One leucine in a loop of the target, a putative non-specific serine/threonine protein kinase from Pentapetalae, offers a binder both a greasy side chain to lean against and a backbone to hydrogen-bond with. Around it lie a short helix and the edge of a strand, and our 77-residue minibinder reaches across this patch. All structures and outcomes here come from computation, not measurement.

Target sequence: MAATCLTMAAPQTNITIYQYALLALKARITSDPRNLIFTNWSTTTPICNWVGVTCGARHLRAATLNLSYFGLACTIPPKLGNLSFLVDLDITNNNFHRFLPQELACLRRLKLISLGYNKFTGMFPA

Starting binder: DQEEVLLNAIKLANAAQSSKFDKSLKKFKKAAKKHGYEFSLEEIDEEEDDGVKDFLLSFGSKEEGNKFSPTLKYKKN

Predicted complex (target, then binder):
């Protein structure tokens, strides 16, 4: 299915869209052995203070998502493609599995994407 | 421009453990060349499993110096 980037570009920002995207990721976690996400990603704190999340200095939106070496067992939600200001995505060395949703192509500012050393099997695993 | 190249990179990664990998790689190469993207595919030594190889796909635009470095896990048939 083609990416549907057009409808997600509300440029001024409903900040809750970015929070929802990250909470969708949190909801996909089945194992967080270092207790880095389950205990830290709480709606009582701003997403810019969440471990692994770094916000841009000017726009204050998530610009870097770095969960490398967290040991997470997880799948990637399509809503992650709503992080429209994301420049760096690094989930290297985890137990992410299944497939990469095509909605990730909506991340038009992305400069670095690192997905290595995971358990992705793709759309049609053999 | 970037959207098409990234979409095909995602499709390639999703085909990494399937018989469709070579076809997907051809499509990615075509999209990258069409939009002026450079790329490399580099085997990563990993002793996790026989017949399964990890590859690092790197690509970016000459003009902007962008770099996308998804790592693929490729299973030999």

That leucine is L100. The binder's first helix lays L6, L7 and I10 over the target's L100 to A105 stretch, while binder N14 hydrogen-bonds to the backbone of L100. The binder's third strand pairs with the target's edge, with K67 and S69 bonding backbone to backbone with target K111 and I113.

## Candidate 1: N66H

N66H is predicted to leave binding essentially unchanged. In the third strand, asparagine only grazes target K111, whereas histidine rests against it and hydrogen-bonds to the backbone of target L110. The added contact brings no clear advantage, so N66 stays.

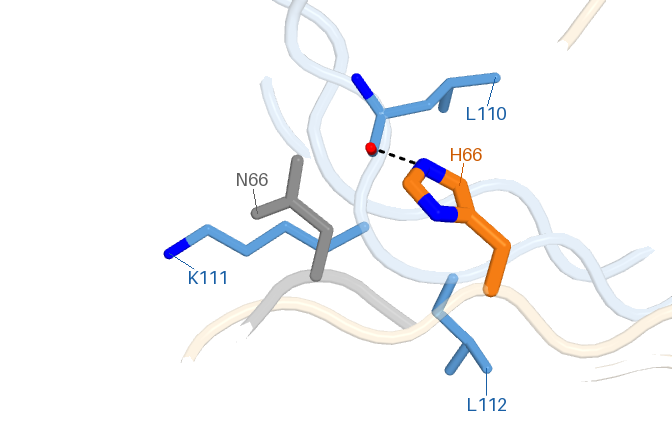
N66H beside target L110, K111 and L112, with the old binder overlaid on the new pose, the old side chain gray, the new one orange and target residues blue. These views use one predicted model apiece and draw its polar contacts as dashes; a bond that most other predictions lack is treated as absent in the text.

## Candidate 2: L6G/L7Y/E46R/N66S

The short version for L6G/L7Y/E46R/N66S: much worse predicted binding. Both helix leucines originally touch target A105, and L7 also meets Q102. Binder N66 skims the target, and E46 in the first strand has no lasting contact.

The variant cannot be placed reliably. Glycine may loosen the helix and tyrosine may crowd it, but no single change can be blamed. The starting design stands.

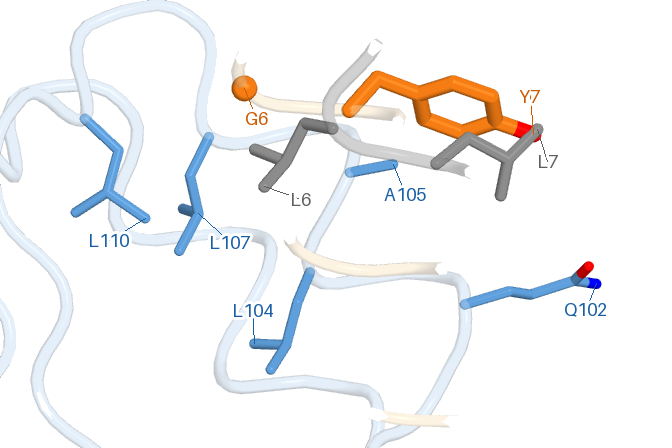
L7Y and L6G with target Q102, L104, A105, L107 and L110.

## Candidate 3: N14F

With N14F included, the binder is expected to fall far short of the best design so far. This first-helix asparagine sits against target F99 and L100 and hydrogen-bonds to the backbones of L100 and M123. Phenylalanine is bulkier and has no side-chain group for such bonding, which may be why no trustworthy pose emerges. N14 is kept.

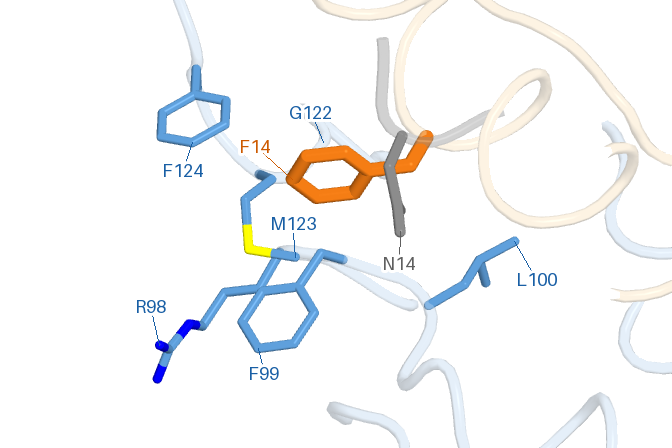
N14F overlaid on the earlier design's pose, near target F99, L100, G122 and M123.

## Candidate 4: Q17E/E48Y/S61N/T71K

Q17E/E48Y/S61N/T71K weakens predicted binding. Beforehand, binder loop residue Q17 hydrogen-bonds to the backbone of target F120, third-strand T71 brushes target G116 and Y117, and E48 and S61 make no regular contact.

Glutamate cannot donate a side-chain hydrogen bond as glutamine can, but with an uncertain pose and simultaneous changes, the cause stays open. None is retained.

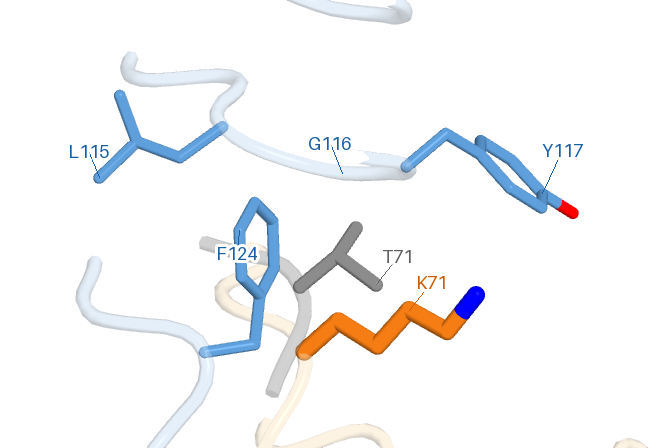
T71K with target L115, G116, Y117 and F124.

## Candidate 5: P70M

For P70M, the prediction is better binding. Proline in the third strand hardly reaches target L115, while methionine settles against it. New hydrogen bonds also link binder E64 to target K111, S69 to the backbone of L115, and T71 to the backbone of Y117.

Proline suits strands poorly, so methionine plausibly improves the pairing while supplying a hydrophobic partner for the leucine. This becomes the best design so far.

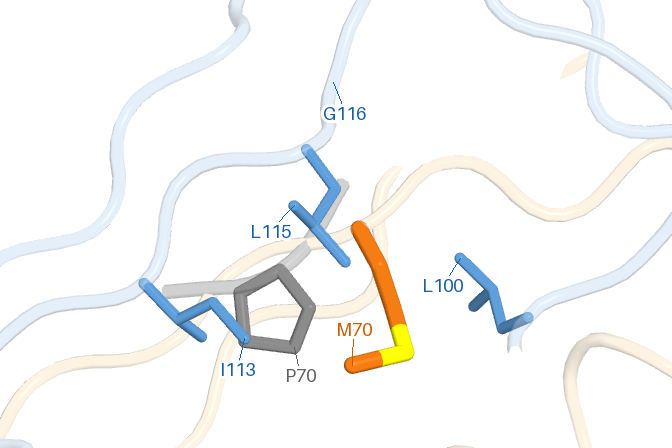
P70M among target L100, I113, L115 and G116.

## Candidate 6: M70S

As long as it carries M70S, the binder is predicted to trail the best design so far by a wide margin. Serine only skims target L115 and G116. Binder F68 picks up contact with L115, but E3 loses its salt bridge to target R108, and E64 and N66 let go of target K111.

Simply avoiding proline seems insufficient, and a sizeable hydrophobic side chain probably matters. M70 stays.

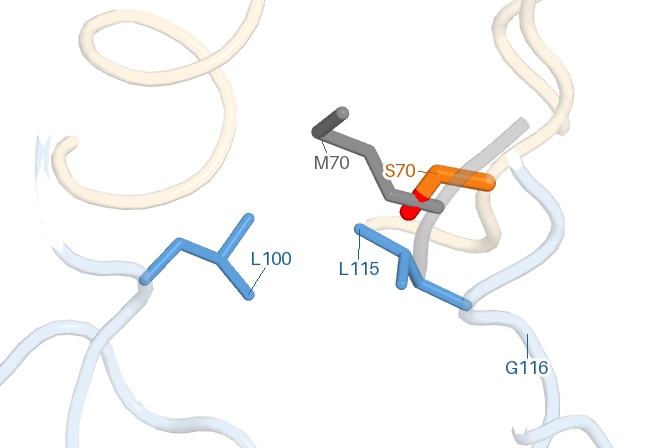
M70S next to target L100, L115 and G116.

## Candidate 7: T71D

T71D strengthens modelled binding. Threonine lies against target G116 and hydrogen-bonds to the backbone of Y117. Aspartate does the same and also bonds to the backbone of N118, although binder K73 loses touch with target K119.

A carboxylate is a good acceptor for backbone NH groups, which may explain its fit to this loop. D71 is carried forward with M70.

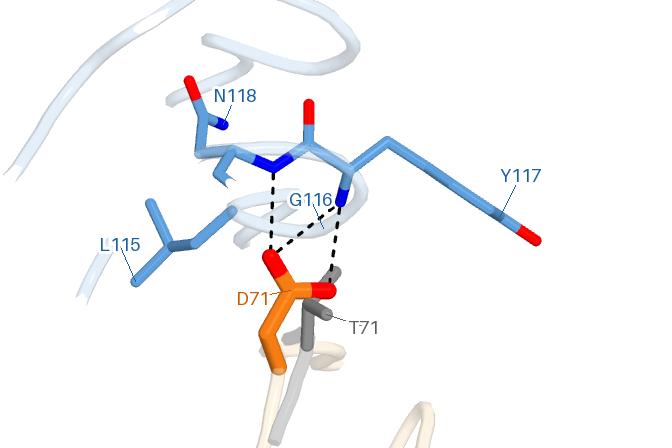
T71D alongside target L115, G116, Y117 and N118.

## Candidate 8: K73M

The forecast for K73M: likely worse binding. Further along the third strand, lysine leans on target F120, whereas methionine makes only glancing contact with F120 and T121. Binder F68 gains contact with target K111, apparently without compensating. Lysine may suit this spot because its chain can lie against the target while its charged tip stays in water. K73 remains.

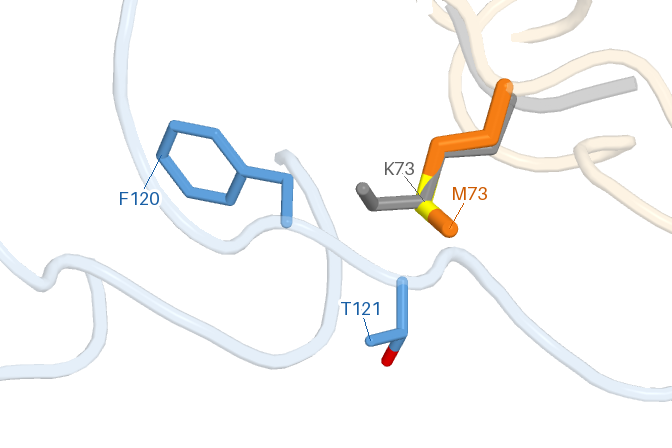
K73M with target F120 and T121.

## Candidate 9: L25F

A binder with L25F is expected to track the best design so far closely. Neither residue keeps contact with the target from this second-helix position, consistent with the flat result. The change is not adopted.

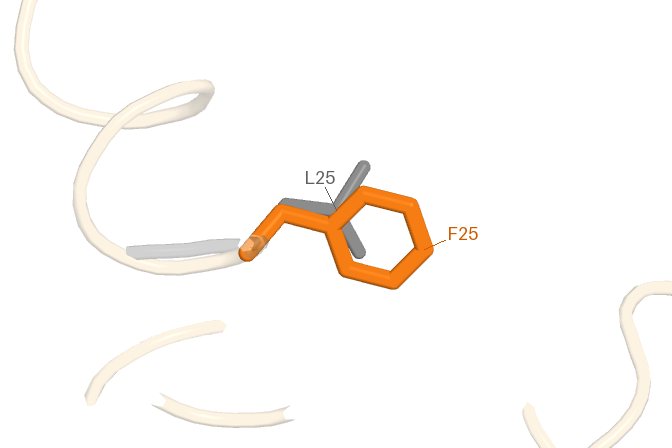
L25F, with no target residue near enough to draw.

## Candidate 10: D71K

D71K sharply weakens predicted binding. Aspartate's hydrogen bonds to the backbone of target Y117 and N118 disappear, and lysine merely brushes Y117. The pose shifts, separating binder I10 from target Q102 and I44 from Y117, and breaking the backbone bond between binder K67 and target I113.

Lysine's charged amine cannot accept hydrogen bonds as aspartate and threonine can, suggesting that this loop prefers a short acceptor. D71 stays.

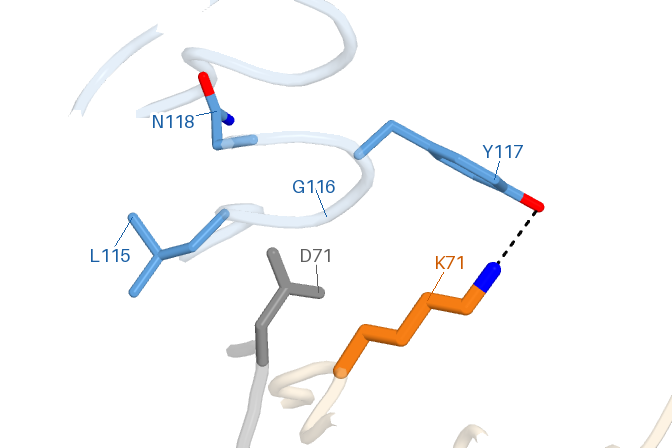
D71K near target L115, G116, Y117 and N118.

## Candidate 11: D49E

In brief, D49E likely makes no difference to computed binding. This binder loop residue remains acidic and has no stable target contact at either length. Binder I10 loses contact with target A105 at no apparent cost, and D49 is retained.

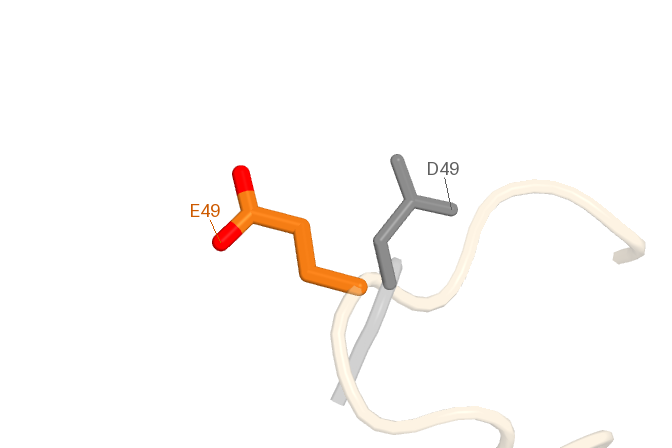
D49E, with the target too distant to appear.

## Candidate 12: E43L/D50E/V52I/N77Q

With E43L/D50E/V52I/N77Q, the binder is predicted to outbind the best design so far. Positions 43 and 52 lie in the first and second strands, and 50 and 77 in loops. None holds contact with the target before or after.

Elsewhere, binder N14 now touches target G122, M70 reaches L100, and K73 hydrogen-bonds to the backbone of N118, while binder I10 leaves target A105. The effect looks indirect, and the contacts do not reveal which change is responsible. All four are carried forward.

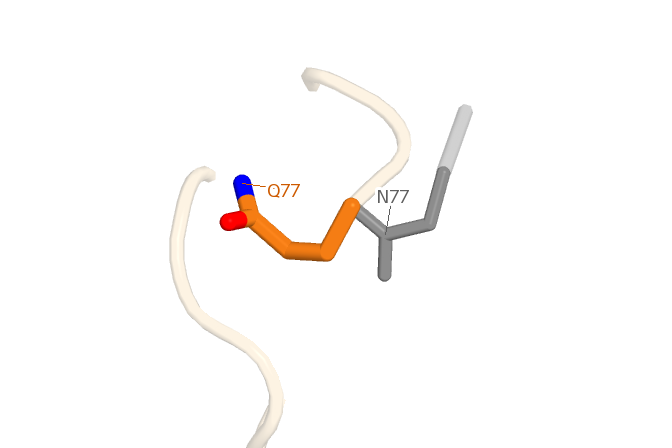
N77Q, with no target residue within drawing range.

## Candidate 13: S19K/E50D/M70I/D71T

S19K/E50D/M70I/D71T is computed to weaken binding. The binder's loop positions 19 and 50 stay out of regular contact, and isoleucine preserves methionine's contacts with target L100 and L115. Threonine keeps the bond to target Y117, but binder positions 71 and 73 both lose their bonds to target N118.

D71T is a reasonable suspect, since it reverses an earlier gain, though the others may contribute. The set is dropped.

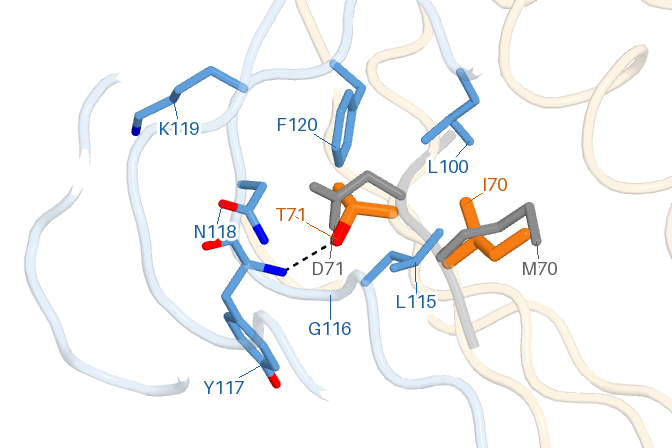
D71T and M70I with target L100 and the stretch from L115 to F120.

## Candidate 14: G65E

The short version for G65E: no real change in predicted binding. Glycine and glutamate alike only graze target K111 from the third strand, and no salt bridge appears despite the opposite charges. G65 stays.

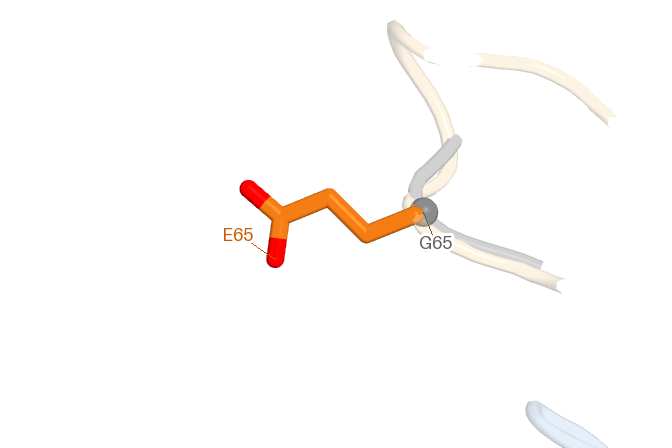
G65E, shown without target residues because none is close enough.

## Candidate 15: S69D

Carrying S69D, the binder is expected to stay level with the best design so far. Aspartate preserves serine's backbone pairing with target I113 and L115, touches S114, and adds hydrogen bonds to the backbone of L115 and G116. The cost of drawing a charge out of water may offset these gains. S69 is kept.

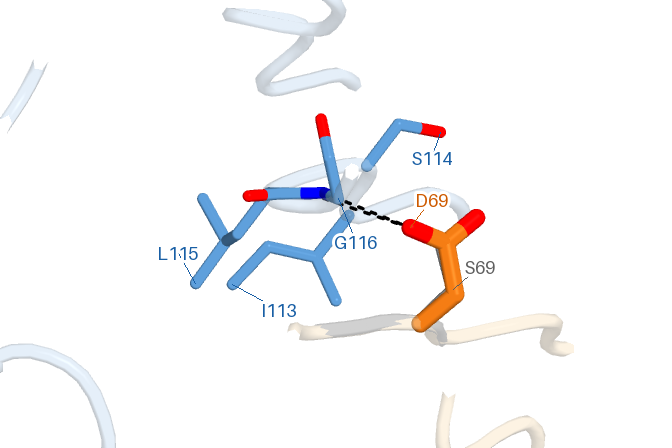
S69D along target I113, S114, L115 and G116.

## Candidate 16: E3D

E3D leaves modelled binding about the same. The shorter first-helix side chain keeps the salt bridge to target R108 but gives up contact with C5 and A105, while binder S18 gains contact with target F124. Charge may matter more than reach here. E3 stays.

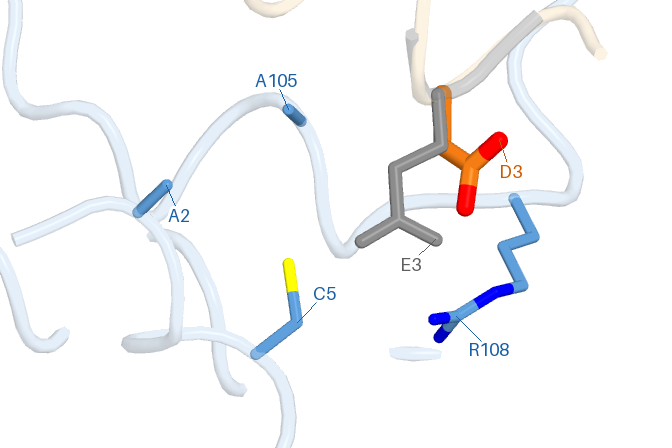
E3D with target A2, C5, A105 and R108.

## What this target wants

The best design overall is candidate 12, which carries E43L/D50E/V52I/P70M/T71D/N77Q relative to the start. It is predicted to bind far better than the starting binder, with a confidently modelled interface.

Final binder: DQEEVLLNAIKLANAAQSSKFDKSLKKFKKAAKKHGYEFSLELIDEEEDEGIKDFLLSFGSKEEGNKFSMDLKYKKQ

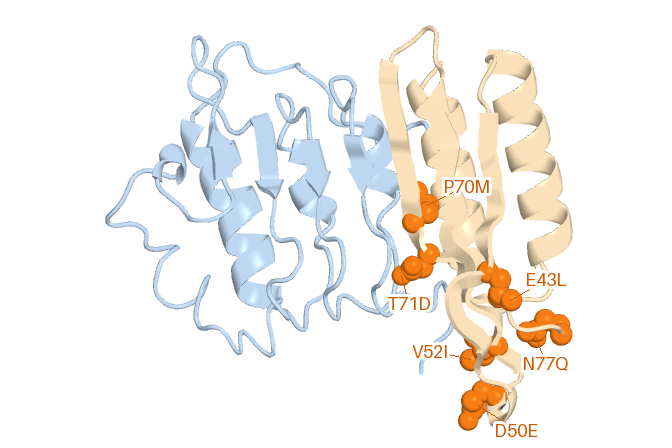
The whole final complex, with the target pale blue, the binder pale orange and side chains that differ from the start as orange spheres.

The predictions favor a binder strand whose positions 67 and 69 pair with the target backbone from K111 to L115, with F68 covering nearby hydrophobic residues. Position 70 does best with a substantial hydrophobic side chain, such as methionine, against target L100 and L115. Position 71 favors aspartate, bonding to the backbone of target Y117 and N118, and position 73 favors lysine over methionine beside target F120.

On the binder's helix, the models favor keeping asparagine at 14. Either acid at 3 pairs with target R108, and L6, L7 and I10 supply hydrophobic contact, though none of these three is tested alone.

The predictions argue against proline or serine at 70, lysine at 71 and phenylalanine at 14. They also show that extra contacts, like those at 66 and 69, need not bring stronger computed binding.